The target is a cytoplasmic protein from Bacillales.

Target sequence (residues written without a prefix): MFFSKKQKLRREYDEKLVGLIKGAKQDLDDIQHLEGIADDFELSTIAQKKIAESKYFYLFKEARIRKVLIK

Starting antibody Fv (heavy chain H: and light chain L:, each numbered sequentially): VH: QVQLVESGGGVVQPGRSLRLSCAASGFTDDINPMHWVRQAPGKGLEWVALIFFGGSSKYYSDSVKGRFTISRDNSKNTLYLQLKSLRPDDTAVYYCVGPEGDTFSFAFDHWGQGTLVTVSS VL: DIQMTQSPSSLSASIGDRVTITCRASRHIDNDLNWYQHKPGRAPKLLIYEASNLHAGVPSRFSGSGSGTDFTFTISSLQPEDFATYYCQQDNDFRSAFGGGTKVDIK

The predicted pose of the binder on its target:
Amino acid sequence: MFFSKKQKLRREYDEKLVGLIKGAKQDLDDIQHLEGIADDFELSTIAQKKIAESKYFYLFKEARIRKVLIK
Amino acid sequence: QVQLVESGGGVVQPGRSLRLSCAASGFTDDINPMHWVRQAPGKGLEWVALIFFGGSSKYYSDSVKGRFTISRDNSKNTLYLQLKSLRPDDTAVYYCVGPEGDTFSFAFDHWGQGTLVTVSS
Amino acid sequence: DIQMTQSPSSLSASIGDRVTITCRASRHIDNDLNWYQHKPGRAPKLLIYEASNLHAGVPSRFSGSGSGTDFTFTISSLQPEDFATYYCQQDNDFRSAFGGGTKVDIK
């Protein structure tokens, strides 16, 4: 076994975090793509964009704090 | 290793348009965004815009929002900044900045050499 | 959004001097602050990230400290190659912002 149990758990957490960031990025790309098609947004779409931005950036900053490497 | 080369700067009259290009290489992922930063003569650095690798998620400073458009062509590894309705105070050296290839950061780690845009009558 | 107030705007110093530059954010930005050196005719260079971490290849005479709203950048013993303009930059938000810069001149 090349890795300790703690090292394997760390890797699994980091991989899950990167997966969540990619998912949040996709959600943000989807809402931004809709914005690019329409000239004006309704208030519900503006709120959805702000929620998606907050989710993505929160996860992004968590990866920064944990010093996760992008793979 | 990220390598960035800007082009497309020049002298233009107020109200005209210009498109800047940044040839970029060395990307390993699509998570970190690319940015444009500018410096007007005798002034400090100003962040201008960012675009995520997917091309749909874009953000602008208030000073350029509605006039500038950031975009990218992934098949050419090229970042663009379309400058419309140019004003004399848009005169600056424009830098493209690329992501650190393996960290989650908006620290501007890689810079091009810059391209000069002069807006004058 | 986040305003970055950097001081002083300029200073004069001699080789060997200790130089201190401050940056204040208009709201709490954790340690999401970076420092750059900029020389005329060249691209800016990242010196310090996350308030206090020295970027690779940067001499140890450069240091940073602070968190929250108040940040300090120090050159412990100024060298001839250190005459430049220095900027702080926050990356706590998508819309990044720079401080106004500090020009360090030869006295």

Every structure and binding outcome here comes from prediction, and none has been measured.

Q: What do H:G54S, L:N92Q and L:D93F do to the starting design, our initial template?

A: The design scores about level with the template, which stays. The original residues only graze the target: H:G54 at K25 and D29, L:N92 at F57 and K61, and L:D93 at F57. Such marginal contacts may leave little to lose, though the new side chains cannot be placed reliably.

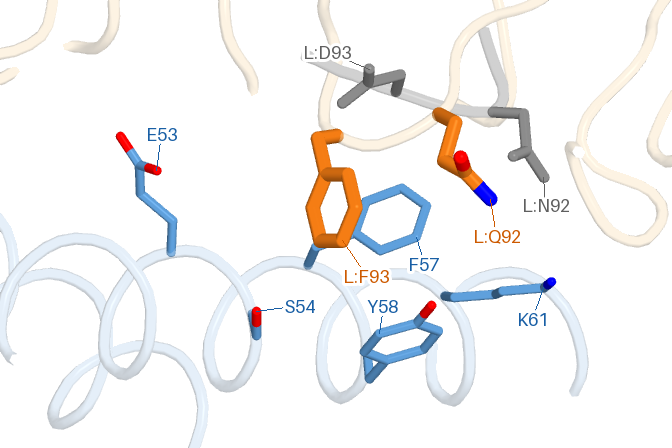
L:D93F and L:N92Q near E53, S54, F57, Y58 and K61, with old side chains gray, new ones orange and target residues blue. Dashes in these pictures mark polar contacts in a single prediction; some don't hold up in repeat predictions, and the text doesn't count them.

Q: How does a design with H:D29L, H:S56H and L:N92L fare?

A: It scores below the template and is dropped. H:D29 rests against I70, the small H:S56 fits beside the target's D29 and H33, and L:N92 is peripheral. Histidine might crowd its neighbors, but the mutant's pose is too uncertain to show a cause.

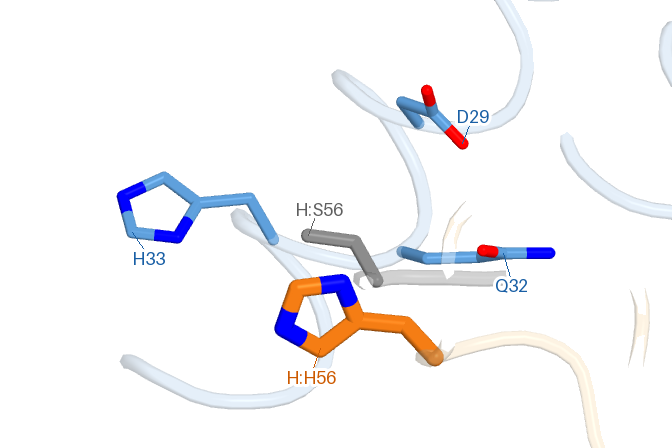
H:S56H beside the target's D29, Q32 and H33.

Q: What about two tyrosines, H:S56Y and L:F94Y?

A: This is expected to be a weaker binder, so the template stands. One mutation adds bulk beside the target's D29 and H33, while the other adds a hydroxyl to a ring lying against E53, Y56 and F57. Without a dependable model of the complex, neither can be singled out.

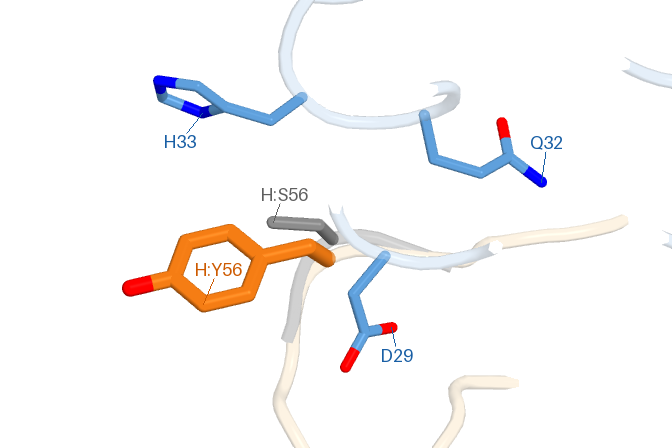
H:S56Y overlaid on the earlier pose, with the target's D29, Q32 and H33.

Q: What if L:F94Y is paired with H:D102K?

A: The result is roughly a tie, and neither mutation is kept. H:D102 and its lysine replacement both hydrogen-bond to I70 backbone to backbone, which may explain why reversing the charge is tolerated. L:Y94 retains F57 but loses the phenylalanine's contacts with E53 and Y56.

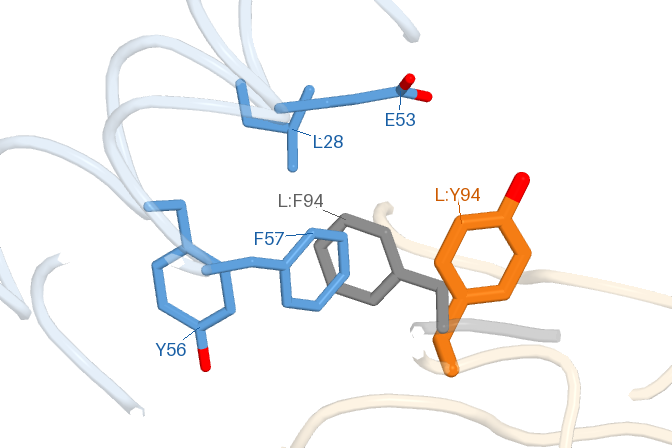
L:F94Y among L28, E53, Y56 and F57.

Q: What follows from H:F52S, H:D102E and H:F104Y?

A: The design scores below the template and is set aside. Serine removes the ring that meets Y56, and glutamate lengthens the residue bonded to I70. Tyrosine brings a hydroxyl to H:F104's largely hydrophobic pocket of V18, I21, F60, A63, R64, V68 and I70. Either aromatic substitution could be costly, but the new contacts are unresolved.

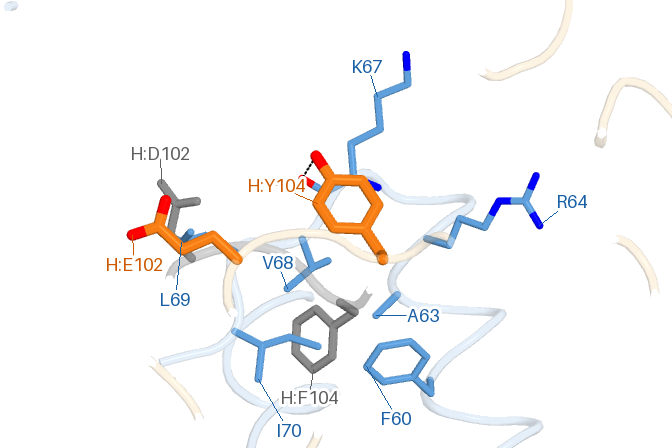
H:F104Y and H:D102E with F60, A63, R64 and the K67 to I70 stretch.

Q: And L:E50Y together with L:F94Y?

A: This pair scores above the template and replaces it. L:E50 touched R64 and formed a salt bridge with K67, whereas L:Y50 leans on I65. L:Y94 keeps E53, Y56 and F57 and adds a hydrogen bond to the E53 backbone, something a phenylalanine side chain cannot offer.

Elsewhere, H:D30 gains a salt bridge with K25, H:F53 also meets K25, and H:P33 reaches F60, while H:I31 loses I70 and H:F104 loses R64. Since L:F94Y brought no gain with other partners, the benefit may come from L:E50Y or from the combination.

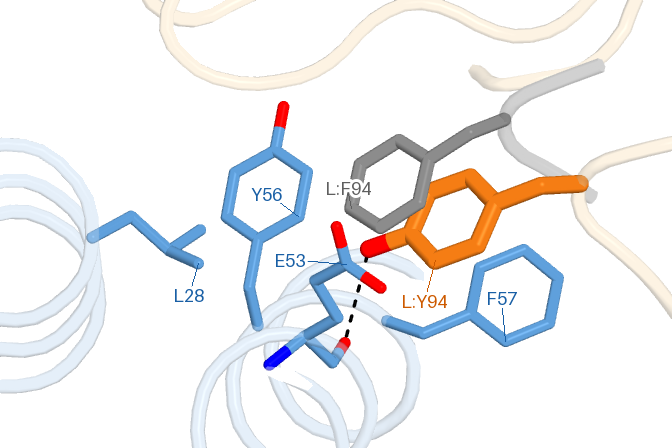
L:F94Y with L28, E53, Y56 and F57 around it.

Q: On this template, what do H:I31L and H:S56Y bring?

A: A far weaker binder is expected, and the pair is discarded. H:I31 lies against K22, K25 and F60, with a backbone hydrogen bond to Y56. H:S56 now nestles by L28 and Q32, its backbone bonded to the latter. Altered branching or a large ring may fit this arrangement poorly, though no trustworthy pose confirms it.

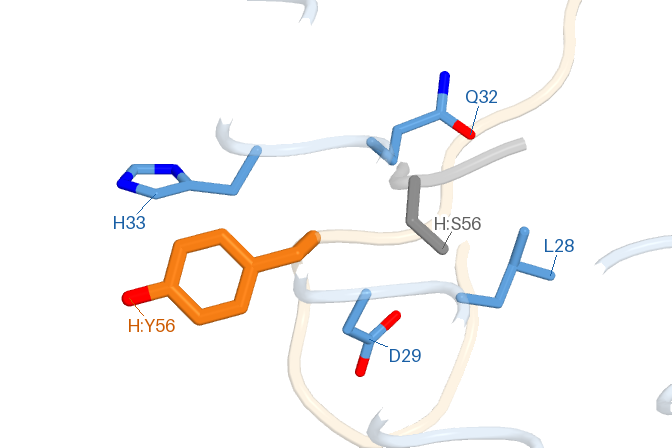
H:S56Y near the target's L28, D29, Q32 and H33.

Q: How do H:N32T and L:Y94V compare with the template?

A: They score far below it and are not kept. H:N32 contacts F60, and threonine changes the shape presented there. Valine has neither the ring that L:Y94 spreads over E53, Y56 and F57 nor its hydroxyl. That loss is a plausible cause, but the mutant's placement is uncertain.

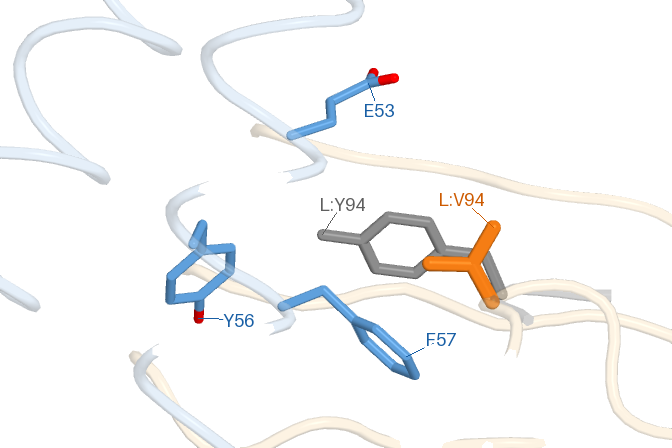
L:Y94V facing E53, Y56 and F57.

Q: What happens with H:T103Y and H:F106A?

A: The design scores below the template, which remains. H:T103 only brushed L69 and I70, and tyrosine settles more fully against L69. Alanine, however, gives up H:F106's contacts with Y56, F57 and F60, making a backbone hydrogen bond to R64 instead. New bonds elsewhere, including a salt bridge from L:D32 to R64, apparently do not repay the lost aromatic packing.

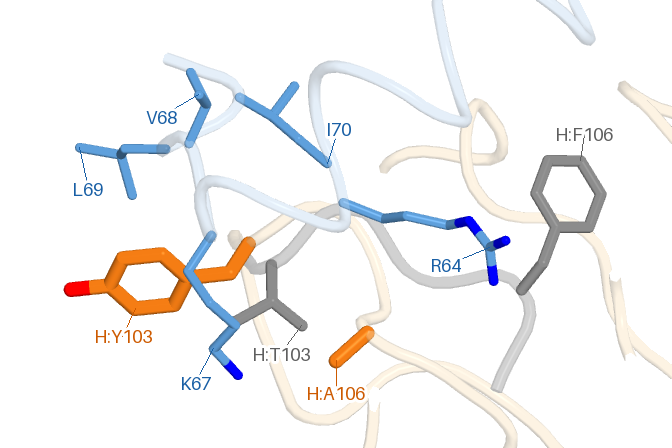
H:F106A and H:T103Y by R64 and K67 to I70, with the old binder overlaid on the new pose.

Q: What is the effect of H:D102S with the framework mutation L:Y49F?

A: The design is expected to be a much weaker binder and is dropped. H:D102 both touches I70 and pairs with its backbone, while L:Y49 rests on R64. Serine could keep that backbone bond and phenylalanine keeps the ring, so these contacts do not readily explain the drop, and the new pose is unreliable.

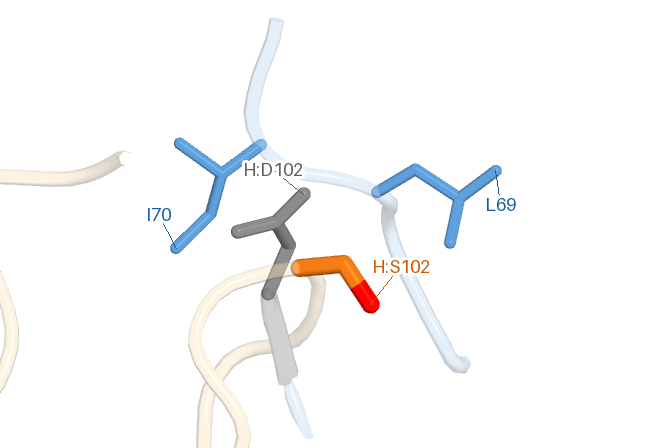
H:D102S next to L69 and I70.

Q: Where do H:F104D, L:D93L and L:Y94I leave the design?

A: It scores far below the template, so none is retained. H:F104 is surrounded by V18, I21, F60, A63, V68, L69 and I70, an oily setting where burying aspartate should be costly. Isoleucine also removes L:Y94's ring and hydroxyl, whereas L:D93 had only a glancing contact with F57 to lose. The new contacts are too uncertain to apportion the damage.

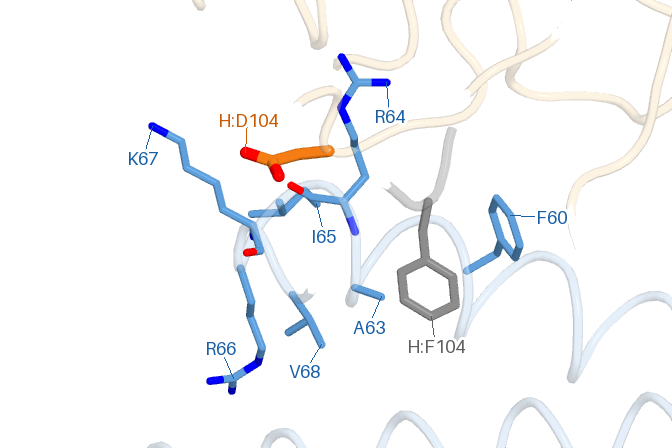
H:F104D overlaid on the earlier pose, with F60 and A63 to V68.

Q: What comes of the neighboring mutations H:S56Y and H:S57I?

A: This design is expected to be a stronger binder and becomes the template. The pose shifts: H:S56 sat by L28 and Q32, but H:Y56 lies along K49 and K50, whose long carbon chains suit a ring. H:S57 hydrogen-bonded to E53, and H:I57 now presses against E53 and F57. Both new residues bond to E53 through their backbones.

H:F52 gains F57 and F60, while H:Y59 loses its bond to E53 and H:F104 leaves V18. Earlier designs containing H:S56Y scored below their templates, so its value here may depend on H:I57 and the shifted pose.

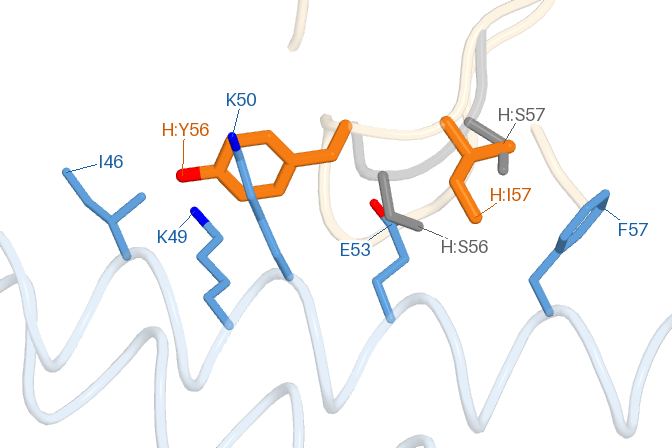
H:S56Y and H:S57I with I46, K49, K50, E53 and F57, the old binder superposed on the new pose.

Q: How about H:D30Y, H:I31L and L:D93G?

A: Together they score above the template, and all are carried forward. H:Y30 gives up the salt bridge to K25 and merely skims that lysine. H:L31 trades F60 and I70 for I21 and K25, keeping K22 and the backbone bond to Y56. Where L:D93 hardly reached R64, L:G93 makes a backbone hydrogen bond to it, perhaps helped by glycine's flexibility. No mutation earns the credit alone, and H:I31L also appeared in a design that scored far below its template.

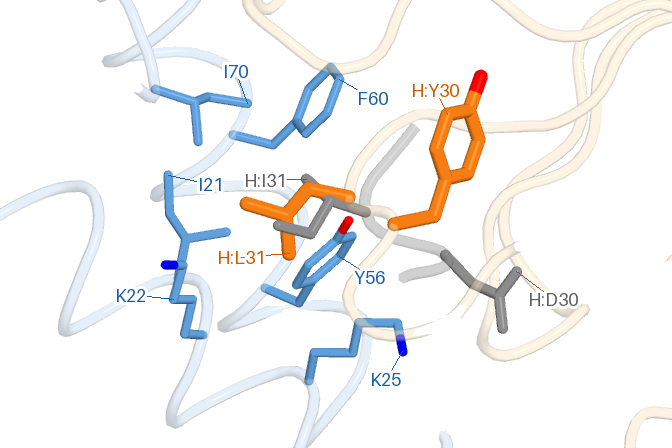
H:I31L and H:D30Y with I21, K22, K25, Y56, F60 and I70.

Q: What do H:T103G and H:F104S do?

A: The expected result is a far weaker binder, and the template holds. H:T103 has only light contact with V68, L69 and I70, but H:F104 fills the space between I21, F60, A63, R64, V68 and I70. Serine probably leaves that pocket empty, and glycine may loosen the loop, although the mutant cannot be positioned with confidence.

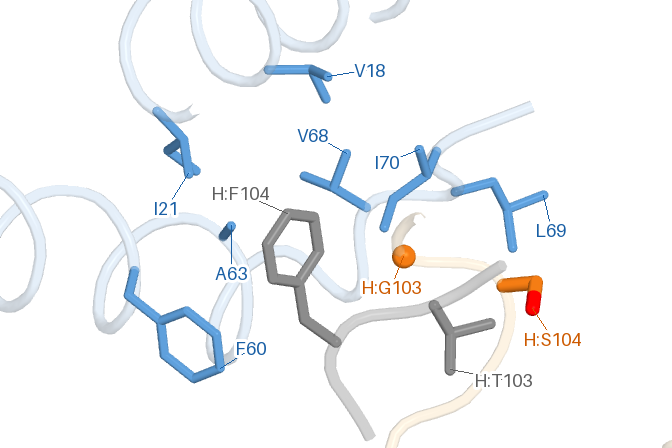
H:F104S and H:T103G overlaid on the earlier pose, with V18, I21, F60, A63 and V68 to I70.

Q: What results from H:F52W and H:F106L?

A: The pair scores below the template and is not adopted. Tryptophan keeps Y56, F57 and F60 and adds E53, while leucine retains F60 and R64. Farther away, L:D32 and L:D91 gain salt bridges with R64, but H:L31 loses I21, K22 and K25. Resizing these central side chains may pull that loop off its helix.

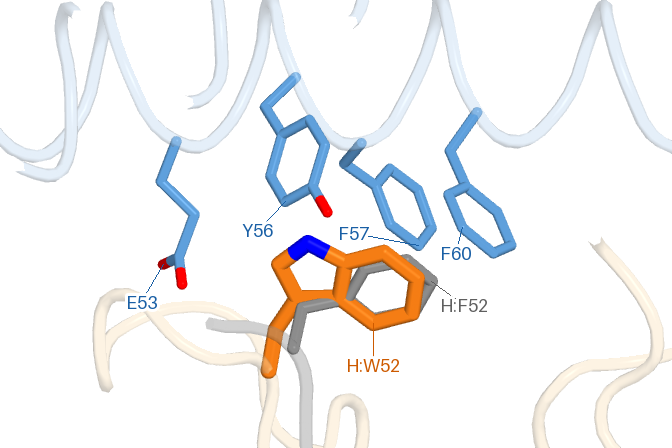
H:F52W against E53, Y56, F57 and F60.

The best design carries H:D30Y, H:I31L, H:S56Y, H:S57I, L:E50Y, L:D93G and L:F94Y. Its interface is confidently modelled, and it is expected to be a far stronger binder than the starting design.

Its sequence: VH: QVQLVESGGGVVQPGRSLRLSCAASGFTDYLNPMHWVRQAPGKGLEWVALIFFGGYIKYYSDSVKGRFTISRDNSKNTLYLQLKSLRPDDTAVYYCVGPEGDTFSFAFDHWGQGTLVTVSS VL: DIQMTQSPSSLSASIGDRVTITCRASRHIDNDLNWYQHKPGRAPKLLIYYASNLHAGVPSRFSGSGSGTDFTFTISSLQPEDFATYYCQQDNGYRSAFGGGTKVDIK

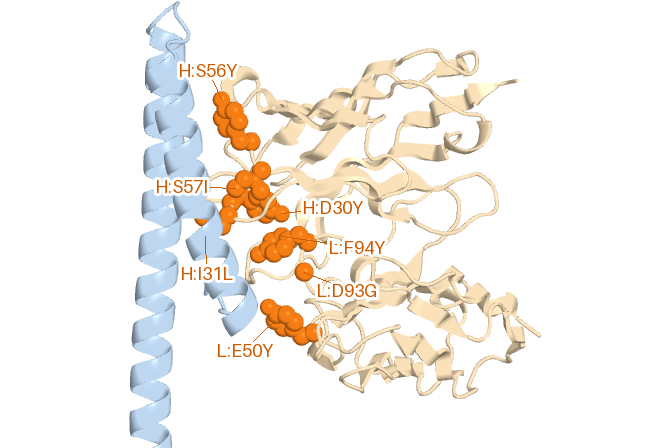
The whole final complex, with the target pale blue, the binder pale orange and side chains that differ from the start as orange spheres.

The predictions favor an aromatic core over the target's Y56, F57, F60 and the adjoining pocket: phenylalanine at H:104, H:52 and H:106, and a ring at L:94, tyrosine in the best design. Around this core they favor, in combination, leucine at H:31 against I21, K22 and K25, tyrosine at H:56 along K49 and K50, and isoleucine at H:57 beside F57.

Many of the favored polar contacts use the binder's backbone: H:G54 through H:I57 with E53, H:D102 with I70, and L:D91 and L:G93 with R64. K67 is met by L:N31, L:D32 and L:Y50.

The predictions argue against small or polar replacements for H:F104, against removing the other core rings, and against counting on added salt bridges to offset lost packing. Because every mutation came with others, these preferences are best applied as combinations and checked again whenever the pose moves.